Interviewer: The target is glucosamine-6-phosphate deaminase: MELVKVSNYEEMSKKASEILFDVIKENEKPVIGLATGSTPEGTYKELIQKLNGSDVDQNNITTFNLDEYVGLDKDHEQSYSYYMHENFFNHVSIPAENVHLLNGKAEDAESEVTAYEEAIDEAGLDVQLLGIGRNGHIAFNEPGTSFESLTHVVDLTPETIEDNSRFFDNLGDVPSKAFTMGLKSIMKAKKVVILIYGENKKEALQALLSGEVTEENPASVLNNHNDVTIIADAAAIGE

The starting binder is a nanobody of 113 residues: QVQLVESGGGLVQPGRSLRLSCAASGYFFRFYDMAWYRQAPGKQRELVASIDDEGYPSYADSVKGRFTISRDNGKNTVYLQMNSLKPEDTAVYYCNVNPLDYWGQGTQVTVSS

The two are predicted to dock like this:
């Protein structure tokens, strides 16, 4: 694993976008794994400028996202599909048919996760962008998740369900499940770029750098990967 | 886009309390780390308190034990409870979506006899 130290969020975003853009330029048909959350939002702002300011043929770019809530329509303002369109896809020219998002309204959950994993295998992920939780989770892969997991359905934590409940009129409408790429799915990427921002991630970063590999720390599986770049700010490093 | 509106500032006597609120507009408030900064006249803007997307708070040394940051994701609102106010707490207080560059307009807090 390579540790790239940056001073702040802006430098993290610029560095991450440089790595993603280089992968895009280096491949005739680049396949890019994307994440949601506040951490990659700045990376997307930088990447939008690089793509639109260059001669890269965006028709050749294919994307996959890590996860989505079960039960939400793609246009629902709480969906990760909506997040990705507002923060990235509406600002670039990647063809909609090349954008892979898990379908929260899928009628058959097993068919959806199976088809998503098959699409990943067929395309071949060139790079996967990740964030990390304080407990070492990546995507919705919480402590205890098997390193052999592929794209699958998970139960949301009670905390996540409670945090979401105020955005819905009925408790029955609150998502209790999500689709997520599994740890094995993520490990299929040729390159992993993981963003670790802020002092609250210091313990997660230290655990990842310790080299200990355990299913109680999902991010620790990345120690078994051949090409991981960790981008961490000064606060996360403790400097 | 995220818009931030601070409220709750005012003139108070030393030793008293104020509660600041920051109402955020945006679809993904729960993803964001939120922060309060302050800027006294002629000084640089300084971090006062932050709270991450999982509710974990952090404080500047000058306010530890006196200020409490909290968030209500259902109301898209972050709060700063300021107890035992001192004259050196006088400043314009700004809400920020950390790590993004979105700032509110600020609310004035004046601690004076």
């Amino acid at each position: 694993m390579e540790l790239v130290k940056v001073s702040n969020y802006e430098e993290m975003s610029k560095k991450a976008s440089e790595i993603l853009f280089d992968v895009i330029k280096e491949n005739e048909k680049p396949v890019i794994g994307l994440a949601t959350g506040s951490t990659p939002e700045g990376t997307y702002k930088e990447l939008i400028q690089k793509l639109n300011g260059s001669d890269v043929d965006q028709n050749n770019i294919t994307t996959f996202n890590l996860d989505e809530y079960v039960g939400l329509d793609k246009d629902h303002e709480q969906s990760y599909s909506y997040y990705m369109h507002e923060n990235f896809f509406n600002h670039v020219s990647i063809p909609a048919e090349n954008v892979h998002l898990l379908n929260g309204k899928a009628e058959d959950a097993e068919s959806e996760v199976t088809a998503y994993e098959e699409a990943i295998d067929e395309a071949g992920l060139d790079v996967q962008l990740l964030g990390i939780g304080r407990n070492g989770h990546i995507a919705f892969n919480e402590p205890g998740t098997s390193f052999e997991s592929l794209t699958h359905v998970v139960d949301l934590t009670p905390e996540t369900i409670e945090d979401n409940s105020r955005f819905f009129d009925n408790l029955g409408d609150v998502p209790s499940k999500a689709f997520t790429m599994g740890l094995k799915s993520i490990m299929k990427a040729k390159k992993v770029v993981i963003l670790i921002y802020g002092e609250n991630k210091k313990e997660a970063l230290q655990a990842l750098l310790s080299g200990e590999v355990t299913e109680e720390n999902p991010a620790s599986v990345l120690n078994n990967h051949n090409d991981v770049t960790i981008i961490a700010d000064a606060a996360a490093i403790g400097e | 886009q995220v818009q931030l509106v601070e409220s709750g500032g005012g003139l108070v006597q030393p030793g008293r309390s104020l509660r600041l609120s920051c109402a955020a507009s945006g679809y993904f408030f729960r993803f964001y780390d939120m922060a309060w900064y302050r800027q006294a006249p002629g000084k640089q803007r300084e971090l006062v308190a932050s709270i991450d997307d999982e509710g974990y708070p952090s404080y500047a040394d000058s306010v530890k034990g006196r200020f409490t940051i909290s968030r209500d994701n259902g109301k898209n609102t972050v709060y700063l409870q300021m107890n035992s106010l001192k004259p050196e707490d006088t400043a314009v207080y700004y809400c920020n979506v950390n790590p993004l560059d979105y700032w509110g307009q600020g609310t004035q807090v004046t601690v004076s006899s």

Where does it sit?

Designer: Every structure and binding outcome here is a computer prediction, with nothing measured. Numbering runs sequentially along each chain, without an antibody scheme. In the binder's first loop, CDR1, Tyr27, Phe28 and Phe31 meet an aromatic patch formed by target Tyr80, Tyr82 and Tyr83. CDR2 gathers around target Arg134 and Asn200, while CDR3 reaches target Tyr9, Glu41 and Tyr197.

Interviewer: The first mutation is Asn98Gln in CDR3, where the asparagine hydrogen-bonds to target Tyr197. What happens?

Designer: Predicted affinity increases, and this becomes the working design. Glutamine bonds to the same tyrosine. Its extra methylene may let the amide sit more comfortably, but the contacts alone don't explain the gain.

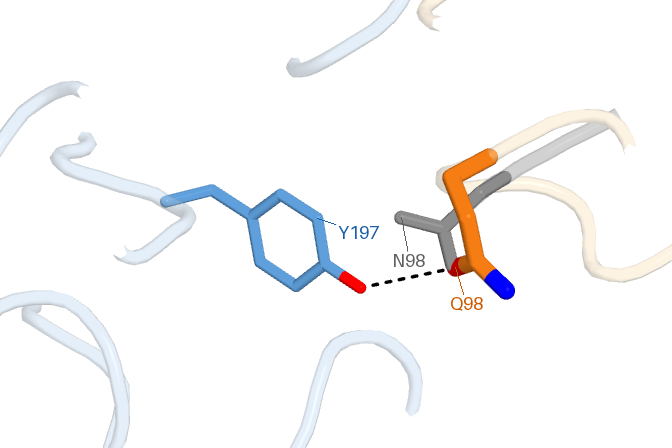
Asn98Gln beside target Tyr197, with the old side chain gray, the new one orange and the target blue. Dashes in these pictures mark polar contacts in a single prediction; the text goes by what most predictions agree on, which may be fewer bonds.

Interviewer: Binder Phe28 rests against target Tyr82 and Tyr83. What does Phe28Tyr do?

Designer: It decreases predicted affinity, so phenylalanine stays. The tyrosine keeps target Tyr83 but loses Tyr82, and binder Phe31 no longer packs against target Ser38. Accommodating the added hydroxyl probably shifts the ring and its loop.

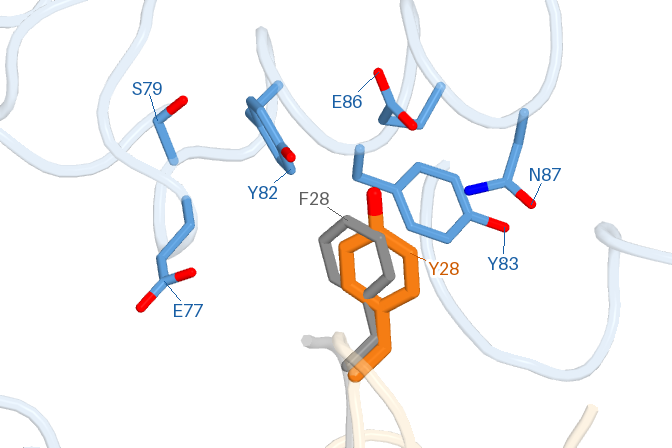
Phe28Tyr with target Tyr82, Tyr83 and their neighbours.

Interviewer: Consider Tyr32Asn + Tyr56Asn + Tyr102Asn. Binder Tyr32 lies against target Ser38 and hydrogen-bonds to Glu41, binder Tyr56 leans on target Arg134, and binder Tyr102 grazes target Lys45.

Designer: Predicted affinity decreases sharply, and the variant is dropped. It has no reliable placement on the target, so there are no new contacts to read. Short amides probably cannot fill the space of these rings, though the loss can't be assigned to any one mutation.

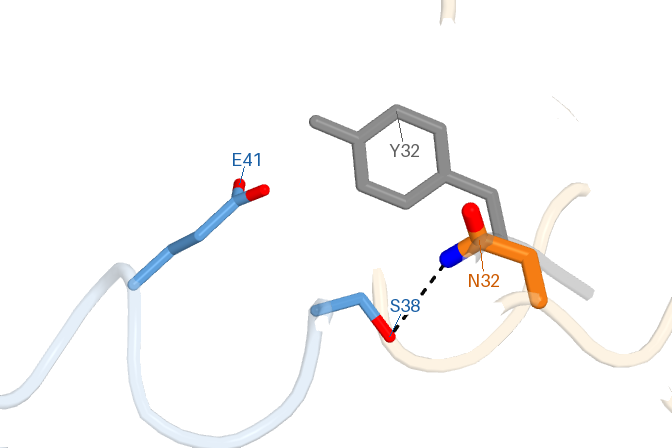
Tyr32Asn with target Ser38 and Glu41.

Interviewer: What about Tyr32Ser + Asp52Asn + Pro99Leu? Besides that same Tyr32, it replaces Asp52, which forms a salt bridge with target Arg134 and a hydrogen bond with Asn200, and Pro99, which nestles against target Tyr9, Ser38 and Tyr197.

Designer: There is a large decrease in predicted affinity, and the working design stands. No dependable complex emerges. Removing a ring, neutralising a charge and replacing a rigid proline could each contribute.

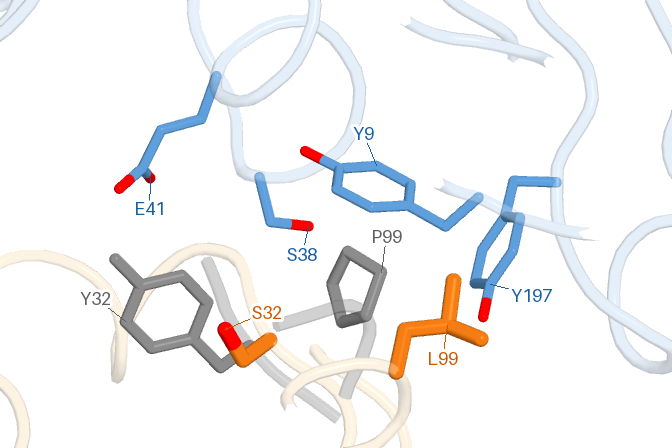
Pro99Leu and Tyr32Ser overlaid on the earlier design's pose, with target Tyr9, Ser38, Glu41 and Tyr197.

Interviewer: Phe28Val exchanges the ring beside target Tyr82 and Tyr83 for a compact hydrophobic group. How does it fare?

Designer: Predicted affinity decreases steeply, so valine isn't kept. The binder's position becomes uncertain. Valine is probably too short to span both target tyrosines, and it offers them no flat face.

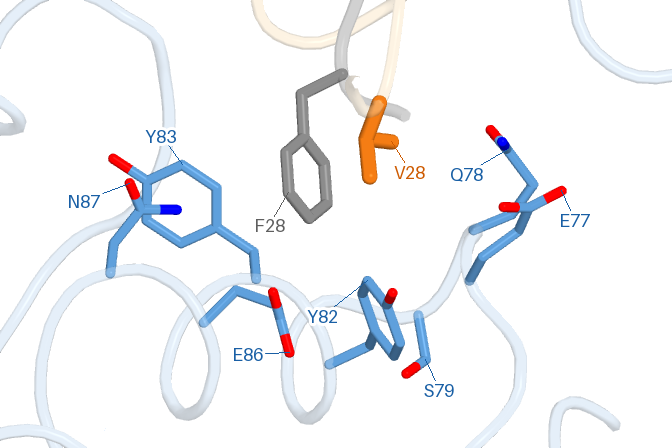
Phe28Val with target Gln78, Tyr82, Tyr83 and nearby residues.

Interviewer: And Phe28Ile, which presents one more carbon than valine to those tyrosines?

Designer: Here too predicted affinity decreases greatly, and Phe28 remains. With no trustworthy arrangement to inspect, I can only infer that hydrophobicity is insufficient and that shape matters.

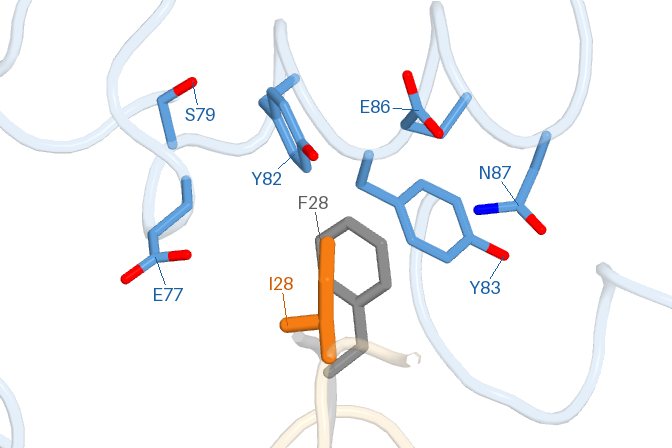
Phe28Ile near target Tyr82, Tyr83 and Glu86.

Interviewer: Next is Phe28Met + Phe31Leu + Ser58Asn. Phe28 has its tyrosine partners, while Phe31 contacts target Gly37, Ser38, Tyr80 and Tyr83, with a backbone hydrogen bond to Ser38. Binder Ser58, in CDR2, has no lasting target contact.

Designer: Predicted affinity is essentially unchanged, and the working design stays as it is. Met28 touches target Gln78 and Tyr83. Leu31 keeps target Gly37, Tyr83 and the backbone bond. Asn58 adds a hydrogen bond to target Asn200, and binder Arg30 gains packing and a hydrogen bond with target Tyr69. Meanwhile, binder Tyr27 loses target Glu77, binder Asp52 loses its salt bridge, and binder Gln98 loses its bond to target Tyr197. The gains and losses may roughly cancel.

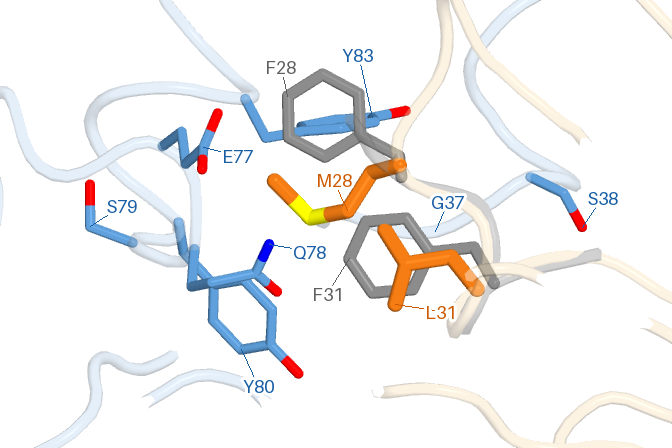
Phe31Leu and Phe28Met with target Gly37, Ser38, Gln78, Tyr80 and Tyr83.

Interviewer: Phe28Gln puts an amide where the ring meets target Tyr82 and Tyr83. What follows?

Designer: A large decrease in predicted affinity, so it is set aside. The binder finds no convincing fit. A flexible polar side chain is probably a poor substitute for a ring against aromatic surfaces.

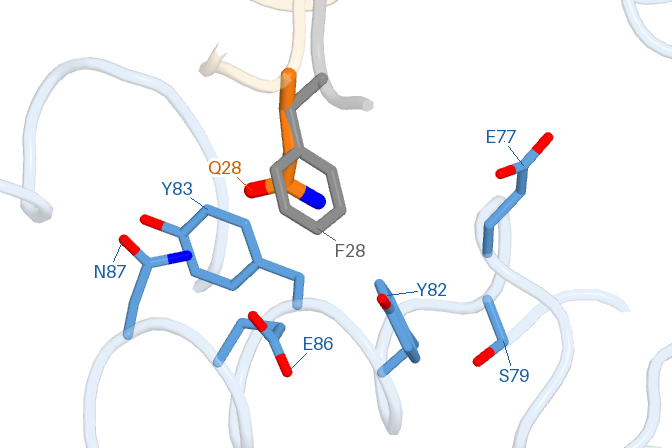
Phe28Gln overlaid on the earlier design's pose, near target Tyr82 and Tyr83.

Interviewer: Take Arg30Leu + Tyr32Leu + Leu100Tyr. Arg30 hydrogen-bonds to the side chain and backbone of target Gln78 and lies against Phe167. Tyr32 meets target Ser38 and Glu41, and Leu100 touches target Tyr9 and Glu41.

Designer: Together they decrease predicted affinity heavily, and none is carried forward. The bound arrangement is unresolved. Leucines cannot make the old side-chain hydrogen bonds, and tyrosine might crowd position 100, but this variant doesn't separate those effects.

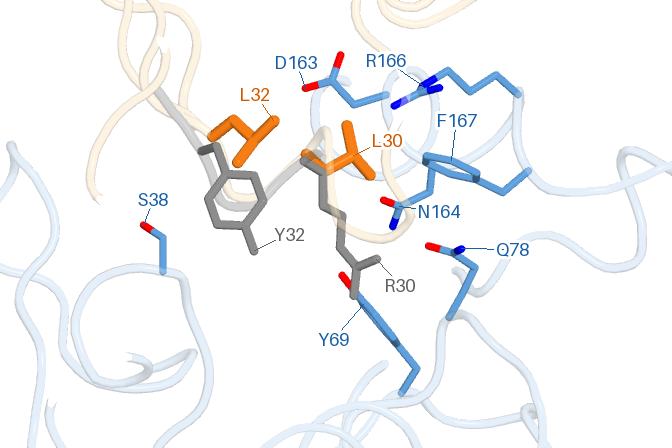
Arg30Leu and Tyr32Leu with target Ser38, Gln78, Asn164 and Phe167.

Interviewer: What about Tyr32Leu alone, at the contact with target Ser38 and Glu41?

Designer: Predicted affinity decreases sharply, so Tyr32 stays. This mutation is enough to leave the binder without a clear placement, and could account for the preceding result. Leucine lacks both the ring and the hydroxyl, and I can't tell which matters more.

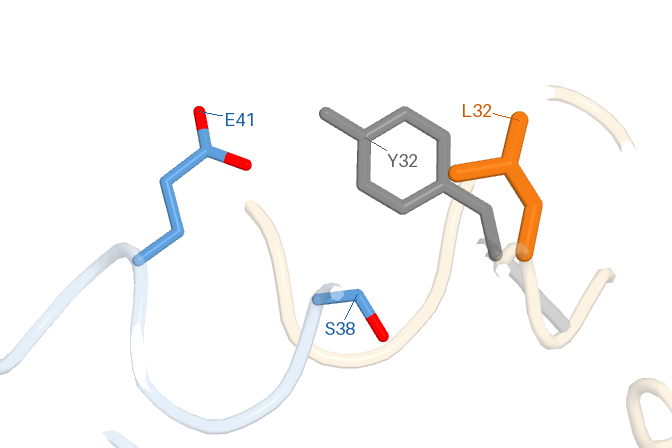
Tyr32Leu beside target Ser38 and Glu41.

Interviewer: And Phe28Met by itself, replacing the ring against target Tyr82 and Tyr83?

Designer: Alone, it brings a large decrease in predicted affinity and is discarded. No reliable complex is predicted. Since methionine is tolerated alongside Phe31Leu + Ser58Asn, one or both of those mutations apparently compensate for it.

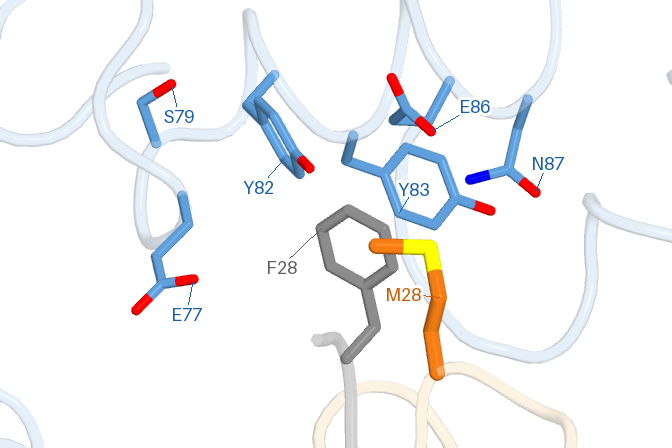
Phe28Met among target Glu77, Tyr82, Tyr83 and Glu86.

Interviewer: How about Phe31Ser + Tyr56Gln + Leu100Ile? Phe31 sits among target Gly37, Ser38, Tyr80 and Tyr83, Tyr56 against target Arg134, and Leu100 against target Tyr9 and Glu41.

Designer: Predicted affinity decreases to far below that of the working design, which is retained. The binding geometry is uncertain. Replacing rings with polar groups probably removes packing in both CDR1 and CDR2, though isoleucine's different branching could also matter.

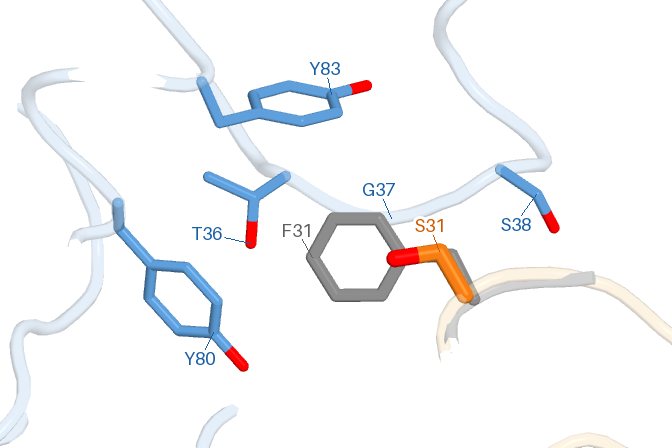
Phe31Ser with target Thr36, Gly37, Ser38, Tyr80 and Tyr83.

Interviewer: Phe28Ser gives target Tyr82 and Tyr83 a small polar neighbour in place of the ring. What is the result?

Designer: The decrease in predicted affinity is large, and phenylalanine keeps its place. The binder has no well-defined seat, plausibly because serine leaves most of the ring's space empty.

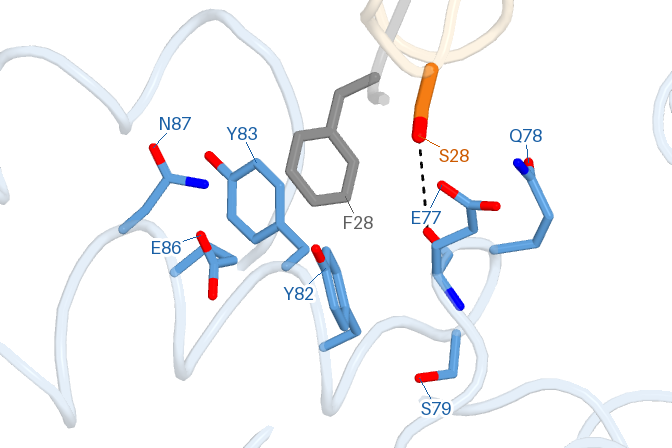
Phe28Ser near target Ser79, Tyr82, Tyr83 and Asn87.

Interviewer: Asp52Arg reverses the charge of the residue that pairs with target Arg134 and hydrogen-bonds to Asn200. What does that do?

Designer: It greatly decreases predicted affinity, so Asp52 is kept. There is no credible pose to examine, but a long positive side chain would probably repel target Arg134 or crowd the site.

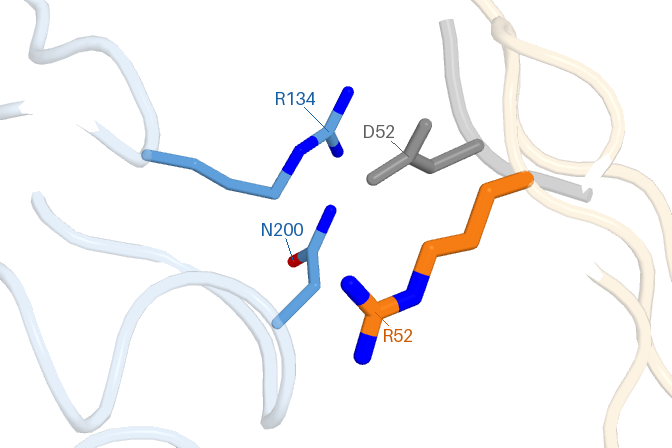
Asp52Arg with target Arg134 and Asn200.

Interviewer: Now Met34Leu + Tyr56Trp + Pro99Gly. Met34, in CDR1, makes no consistent target contact. Tyr56 leans on target Arg134, and Pro99 on target Tyr9, Ser38 and Tyr197.

Designer: Predicted affinity increases, and all three join Asn98Gln in the working design. Leu34 stays off the interface, Trp56 still lies against target Arg134, and Gly99 only brushes target Tyr9 and Tyr197. Binder Phe28 now reaches target Glu86, and binder Tyr102 hydrogen-bonds to target Lys45. The bonds from binder Tyr32 to target Glu41 and binder Gln98 to target Tyr197 disappear, so neither seems essential here. The broader indole may cover the arginine better, or glycine may let CDR3 resettle, but no single mutation can take the credit.

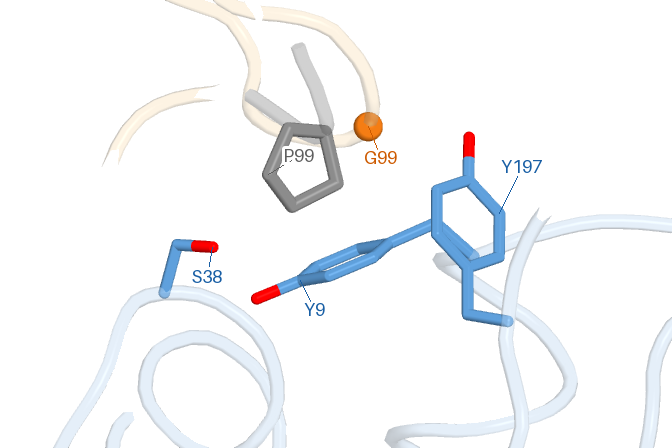
Pro99Gly with target Tyr9, Ser38 and Tyr197.

Interviewer: Pro57Ile changes a CDR2 residue with no persistent target contact. How does it compare?

Designer: It increases predicted affinity and is carried forward. Ile57 makes no stable contact either, but its neighbour Trp56 now also presses against target Glu199 and Asn200. Releasing proline's backbone constraint may let the tryptophan settle more fully onto the surface.

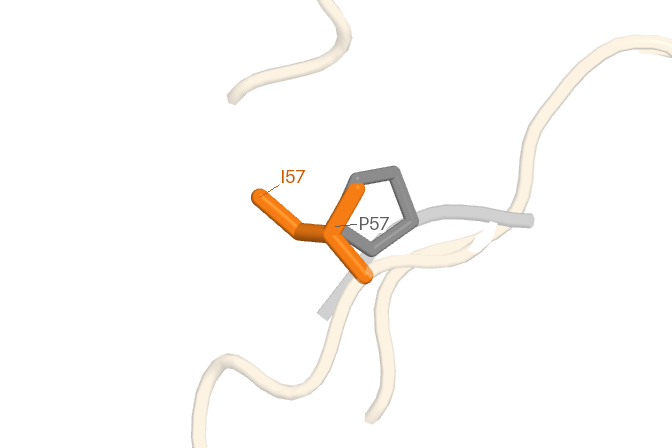
Pro57Ile, with no target residue near enough to be drawn.

Interviewer: Which design comes out best overall?

Designer: The one carrying Met34Leu + Tyr56Trp + Pro57Ile + Asn98Gln + Pro99Gly. Its predicted affinity is far above the starting binder's, and its interface is modelled with confidence. Its sequence is: QVQLVESGGGLVQPGRSLRLSCAASGYFFRFYDLAWYRQAPGKQRELVASIDDEGWISYADSVKGRFTISRDNGKNTVYLQMNSLKPEDTAVYYCNVQGLDYWGQGTQVTVSS

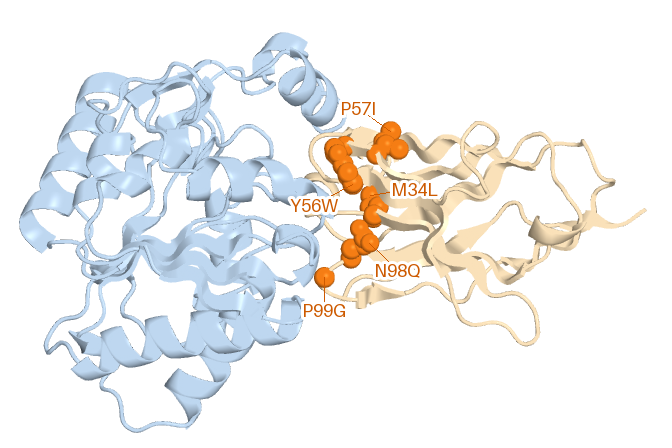
The whole final complex, with the target pale blue, the binder pale orange and side chains that differ from the start as orange spheres.

Interviewer: So what does this target want from a binder?

Designer: The predictions favor phenylalanine at binder position 28, against target Tyr82, Tyr83 and Glu86. Every lone replacement tried lowers predicted affinity, tyrosine least. Nearby, binder Phe31 covers target Gly37, Ser38, Tyr80 and Tyr83, while binder Tyr27 and Arg30 hydrogen-bond to target Gln78.

In CDR2, they favor Asp52 bonding to target Asn200, although its salt bridge is absent from the final interface. They also favor a broad aromatic at 56, across target Arg134, Glu199 and Asn200, followed by isoleucine rather than proline. In CDR3, the favored design has hydrophobic Leu100 against target Tyr9 and Glu41, and Tyr102 hydrogen-bonding to target Glu41 and Lys45.

The predictions argue against nonaromatic residues at binder position 28 without compensating changes, arginine at 52, and leucine at 32, even though Tyr32 is not among the final design's main contacts. Swapping several interface rings for small polar side chains is also disfavored.